Student: The target, a dodecin domain-containing protein from the Patescibacteria group, has a lone tryptophan, and it lies in the site facing our antibody Fv.

The target sequence is: MTIIKIRELIGVSEKSFEDALKNIVEHETGKGKNVTGAKVISQSVSVEDGKVREYKVNAKLAYLWKEE

The starting Fv is: VH: QVQLQQSGPRLVRPSQTLSLTCAISGDSVNKRLILWSWIRQSPSRGLEWLGRTNYFKGWKNYYAVSVKSRITVNPDTSRNQFTLQLNSVTPEDTALYYCARINAADAGDDGFDYWGQGTLVTVSS VL: QSALTQPASVSGSPGQSITISCTGTSSEIRGYNGFSWYQQHPDKAPKVLLYDVSKRASGVSSRFSGSKSGNTASLTISGLQAEDQADYHCSSELLKNIWVFGGGTKLTVL

How do they meet?

Tutor: All structures and binding effects here are computed, not measured. H: and L: mark the heavy and light chains, target residues have no prefix, and numbering runs sequentially along each chain. CDR-H3 reaches that tryptophan, Trp65, along with the strand residues Lys5, Arg7 and Tyr63. CDR-H1 and CDR-H2 cover Gly30 through Lys33, where a helix becomes a loop, while CDR-L3 meets His27 and Lys31 on the helix.

Student: What do H:D106L and H:A107L do in CDR-H3?

Tutor: The mutant ranks about the same, so the start remains the working design. H:Leu107 lies against Arg7, Tyr63 and Trp65, and its backbone hydrogen bond moves from Arg7 to Lys33. The salt bridge from H:Asp106 to Lys5 disappears, so gain and loss may cancel.

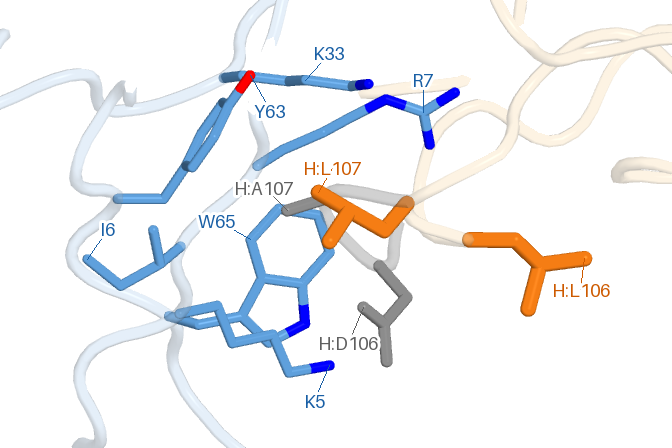
H:D106L and H:A107L near Lys5, Arg7, Tyr63 and Trp65, with old side chains gray, new ones orange and target residues blue. Each close-up shows one of several predicted models, with close polar atoms joined by dashes; the description keeps to bonds found in a majority of the models.

Student: And H:F56Y with H:K60R, in CDR-H2?

Tutor: This ranks better and becomes the working design. H:Phe56 rests on Gly32, whereas tyrosine also covers Thr29 and Gly30. H:Arg60 settles against Gly30, which lysine only grazes. Glycines leave the backbone exposed, so a closer fit over it plausibly helps, though neither mutation can be credited alone.

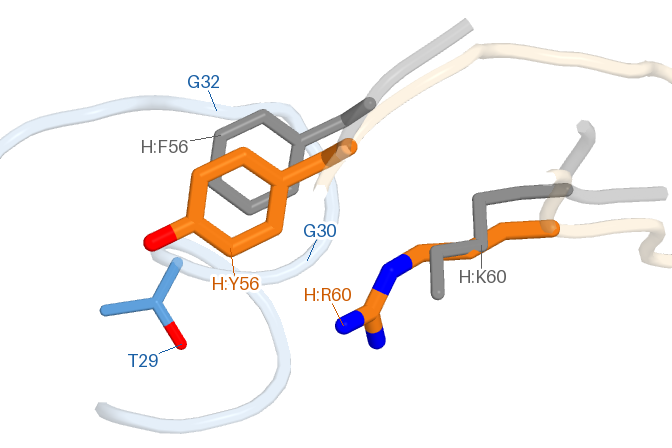
H:F56Y and H:K60R beside Thr29, Gly30 and Gly32.

Student: How about H:A107D and H:G108F?

Tutor: The ranking hardly moves, and neither is kept. In the working design H:Ala107 touches Lys5, which aspartate only brushes. H:Phe108 makes fuller contact with Arg7 than glycine does, but H:Tyr56 slips off Gly30. It looks like an even trade.

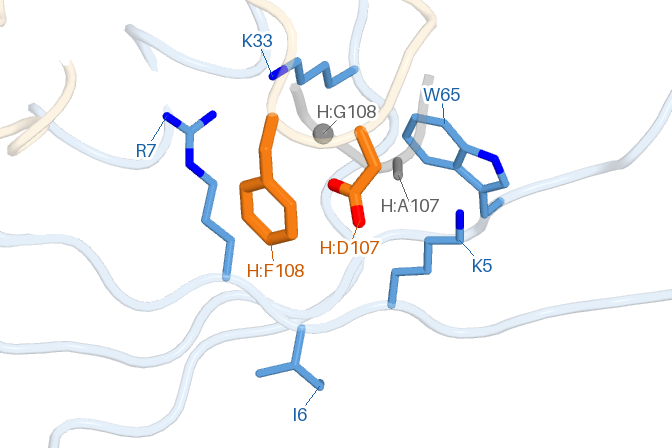
H:A107D and H:G108F with Lys5, Arg7 and Trp65.

Student: What comes of H:Y56R with L:R30V?

Tutor: It ranks worse. H:Arg56 keeps Gly32 but gives up Thr29 and Gly30. In CDR-L1, valine removes the salt bridge from L:Arg30 to Glu54 and offers no lasting contact in return. Either loss could matter.

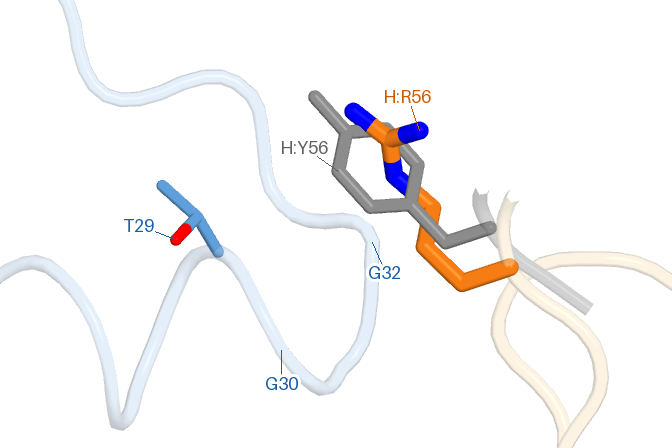
H:Y56R next to Thr29, Gly30 and Gly32.

Student: Suppose the mutations are H:R60E and L:L95R.

Tutor: That mutant ranks far worse. It has no reliable placement on the target, so only the old contacts can guide us: H:Arg60 against Gly30, and L:Leu95 of CDR-L3 against Gly11 and His27. A long, charged side chain may fit the leucine's niche poorly, but the charge reversal in CDR-H2 could also contribute.

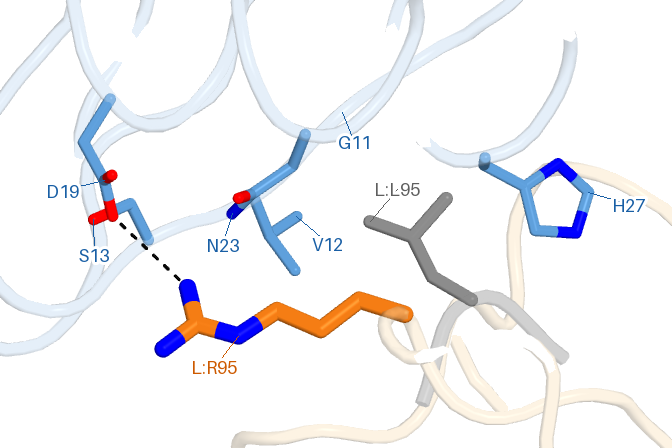
L:L95R with Gly11, Val12, Asn23 and His27.

Student: Where do H:L35R and H:R52D land?

Tutor: They rank worse than the working design. H:Leu35 in CDR-H1 leans on Lys31, while arginine scarcely reaches it, perhaps because a nonpolar group better suits the lysine's hydrocarbon stem. H:Asp52 in CDR-H2 loses a faint Lys31 contact. The hydrogen bond from H:Asn54 to the Gly30 backbone also goes, as does H:Tyr56's contact with Thr29.

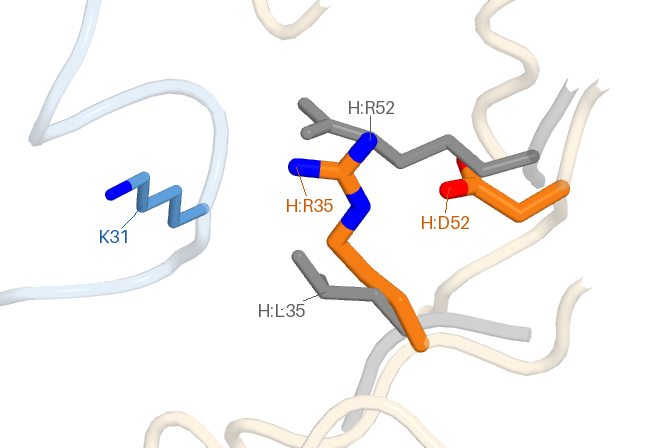
H:L35R and H:R52D around Lys31.

Student: What about H:R32H in CDR-H1 and H:A104Y in CDR-H3?

Tutor: The pair ranks worse. Both original residues only skim the target, while H:His32 sits against Gly32 and H:Tyr104 against Lys31 and Lys33. These closer contacts don't explain the drop.

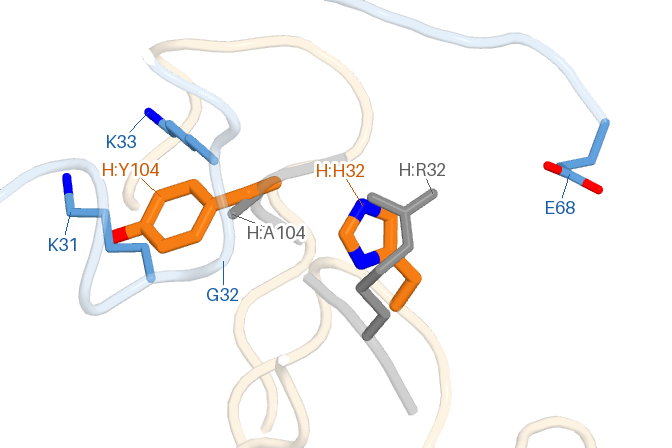
H:R32H and H:A104Y near Lys31, Gly32 and Lys33.

Student: And if H:R52K comes with H:A105L?

Tutor: This also ranks worse. H:Lys52 loses arginine's glancing touch on Lys31, and H:Leu105 simply retains alanine's backbone hydrogen bond to Trp65. L:Lys96 even gains a backbone hydrogen bond to His27, so the cause is unclear.

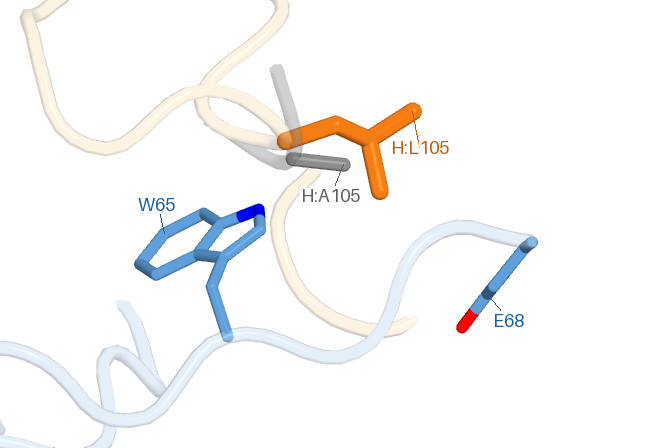
H:A105L beside Trp65 and Glu68.

Student: How do H:A104W and H:D110Y fare?

Tutor: They rank far worse, and the modelled complex is too uncertain to read. H:Ala104 only grazes Lys33 and Trp65. H:Asp110 bridges to Lys31 and Lys33 in the start, but has no persistent contact in the working design. Bulky rings might distort CDR-H3, or the lost negative charge might matter near these lysines.

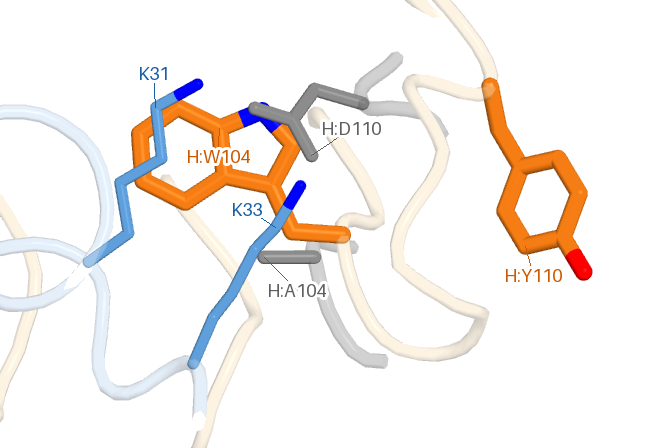
H:A104W and H:D110Y with Lys31 and Lys33.

Student: What happens when H:Y56R is paired with H:D106T?

Tutor: The result ranks worse. Here H:Arg56 contacts Gly30 and Gly32 and hydrogen-bonds to the Thr29 backbone, while H:Thr106, like aspartate, merely brushes Trp65. His27 gains a hydrogen bond from L:Asn97 but loses contact with L:Leu95. Both mutants carrying H:Arg56 fall behind, suggesting that tyrosine's flat ring suits this surface, although neither isolates the change.

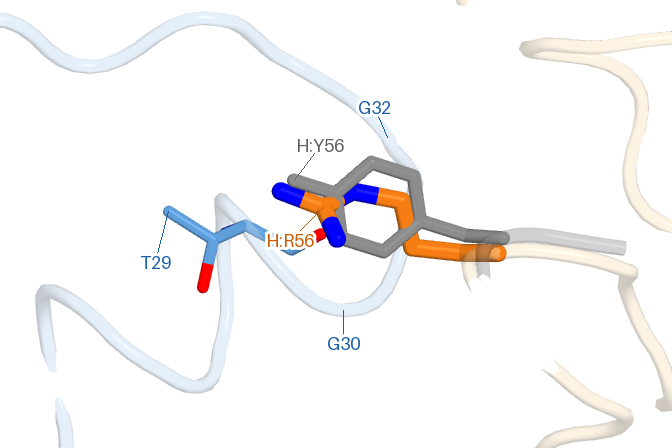
H:Y56R alongside Thr29, Gly30 and Gly32.

Student: What is the verdict on H:L35Q with L:E93Y?

Tutor: It ranks worse. L:Glu93 in CDR-L3 hydrogen-bonds to His27 and forms a salt bridge with Lys31; tyrosine touches both but makes neither bond. H:Gln35 also loosens leucine's contact with Lys31. A new backbone hydrogen bond from H:Asp106 to Lys33 apparently cannot compensate.

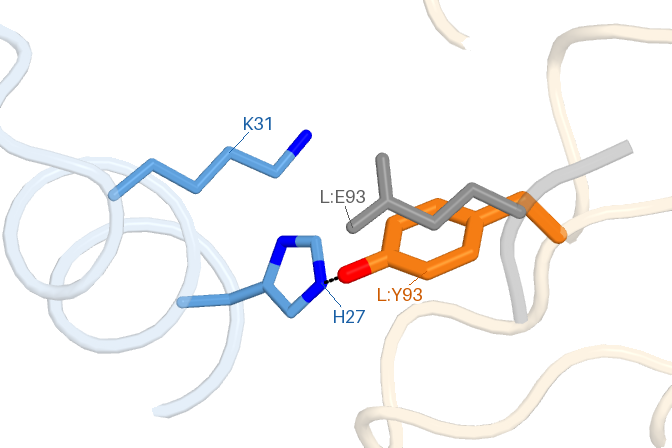
L:E93Y next to His27 and Lys31.

Student: And H:I34L with L:E93D?

Tutor: This one ranks better, and both mutations join the working design. The shorter L:Asp93 keeps the bonds to His27 and Lys31 without glutamate's close approach to the negative Glu28. H:Arg52 gains a hydrogen bond to the Gly30 backbone, and the L:Leu94 backbone gains one to His27, though H:Tyr56 leaves Thr29 and Gly30. Reduced repulsion is a plausible reason. Neither H:Ile34 nor H:Leu34 makes stable target contact, but that swap could still adjust CDR-H1.

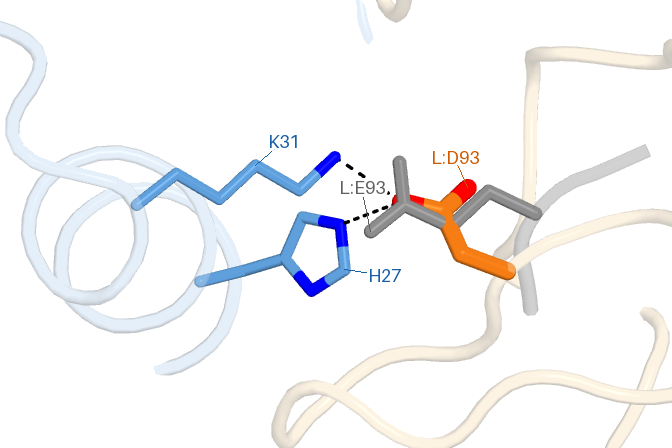
L:E93D next to His27 and Lys31.

Student: What follows from H:D106L and H:D109S?

Tutor: The mutant ranks about level and is set aside. H:Asp106 has only marginal contacts here, whereas H:Asp109 forms salt bridges with Arg7, Lys31 and Lys33. Neither replacement engages the target. H:Asp109 also lies near Glu28, so relief from that repulsion may offset the lost bridges.

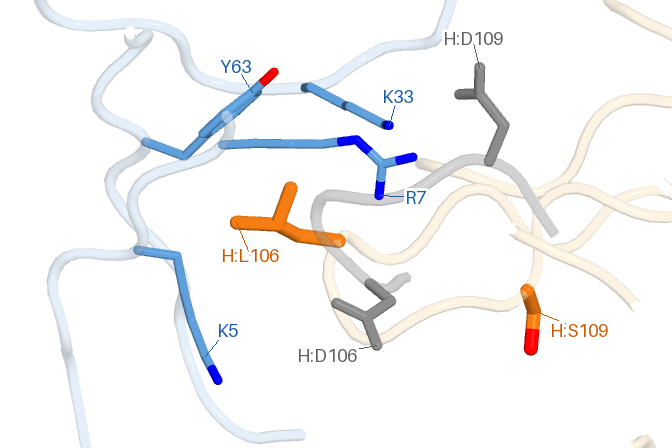
H:D106L and H:D109S near Lys5, Arg7, Lys33 and Tyr63, with the old binder laid onto the new pose.

Student: How does H:A107L do alongside L:G34Y?

Tutor: It ranks better, and both are carried forward. H:Ala107's backbone hydrogen bonds to Arg7 and Lys33 give way to a leucine nestled among Lys5, Arg7, Lys33, Tyr63 and Trp65, whose rings and hydrocarbon stems suit a nonpolar partner. In CDR-L1, where glycine hardly reaches Arg7, L:Tyr34 lies against Arg7 and Leu9 and hydrogen-bonds to Glu28. The salt bridges from H:Asp109 to Lys33 and L:Arg30 to Glu54 are lost. Since the earlier mutant with H:A107L only ties, the leucine cannot take sole credit.

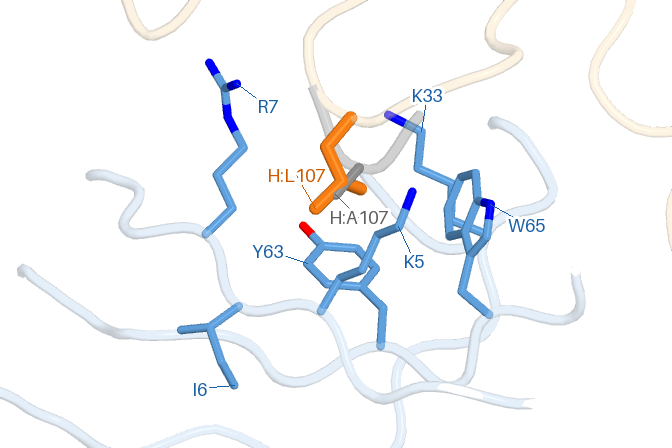
H:A107L among Lys5, Arg7, Lys33, Tyr63 and Trp65.

Student: What about H:L107P and L:Y34F at those same positions?

Tutor: Together they rank worse. Proline keeps Lys5, Arg7 and Tyr63 but loses Lys33 and Trp65. Phenylalanine, lacking the hydroxyl, cannot hydrogen-bond to Glu28 and retains only Leu9. Elsewhere, H:Ala105 gains a backbone hydrogen bond to Trp65, and H:Asp110 meets Lys31 but nears Glu28. The losses at either mutated position may outweigh the gains.

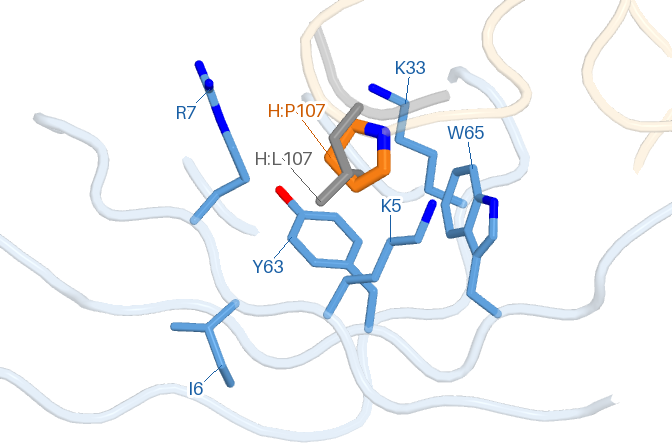
H:L107P among Lys5, Arg7, Lys33, Tyr63 and Trp65.

Student: And H:L33A with L:Y34K?

Tutor: That ranks far worse. H:Leu33 in CDR-H1 spans Gly32, Lys33 and Trp65, while alanine only skims Lys31 and Gly32. L:Lys34 gives up tyrosine's contacts and puts a positive charge near Arg7, Lys31 and Lys33. H:Asp106 also loses its salt bridge to Lys5, and H:Leu107 its contact with Arg7. Repulsion and poorer packing probably add up.

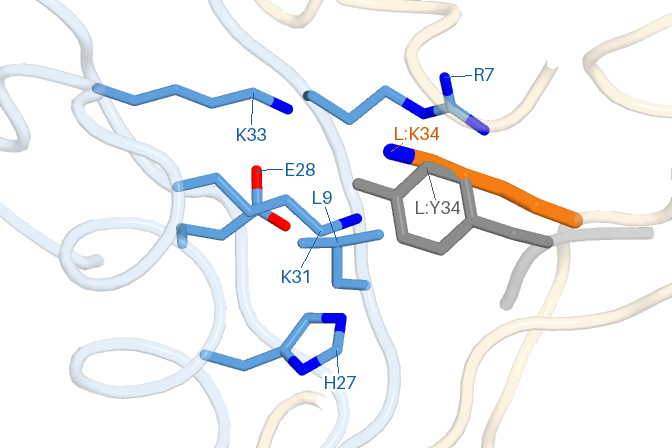
L:Y34K with Arg7, Leu9, Glu28, Lys31 and Lys33.

Student: Which design is best overall?

Tutor: The one carrying H:I34L, H:F56Y, H:K60R, H:A107L, L:G34Y and L:E93D. It ranks far better than the start, and its interface is predicted with confidence.

Its sequence is: VH: QVQLQQSGPRLVRPSQTLSLTCAISGDSVNKRLLLWSWIRQSPSRGLEWLGRTNYYKGWRNYYAVSVKSRITVNPDTSRNQFTLQLNSVTPEDTALYYCARINAADLGDDGFDYWGQGTLVTVSS VL: QSALTQPASVSGSPGQSITISCTGTSSEIRGYNYFSWYQQHPDKAPKVLLYDVSKRASGVSSRFSGSKSGNTASLTISGLQAEDQADYHCSSDLLKNIWVFGGGTKLTVL

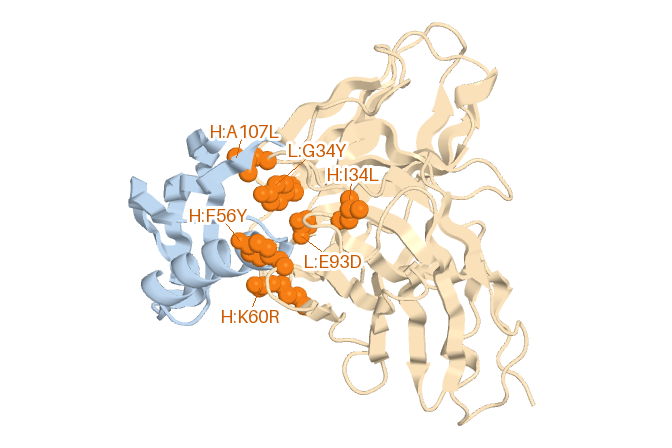
The whole final complex, with the target pale blue, the binder pale orange and side chains that differ from the start as orange spheres.

Student: So what does this target want from a binder?

Tutor: The predictions favor leucines on its rings and hydrocarbon surfaces: H:Leu107 by Tyr63 and Trp65, H:Leu33 by Lys33 and Trp65, H:Leu35 along Lys31, and L:Leu95 between the Gly11 strand and the His27 helix. Around Gly30 and Gly32, they prefer the broad side chains of H:Tyr56 and H:Arg60, with H:Arg52 and H:Asn54 donating hydrogen bonds to the Gly30 backbone.

They also favor well-placed polar groups. A short acid, L:Asp93, serves His27 and Lys31, while the ring and hydroxyl of L:Tyr34 serve Arg7, Leu9 and Glu28. L:Asp52 pairs with Arg7 and H:Asp106 with Lys5, though the latter acid seems replaceable in earlier designs.

They argue against positive charge in place of L:Tyr34, L:Leu95, H:Leu35 or H:Tyr56, large rings in place of H:Ala104 or H:Asp110, trimming H:Leu33, and perhaps acids crowding Glu28. Because the mutations all come in pairs, each of these preferences remains an inference.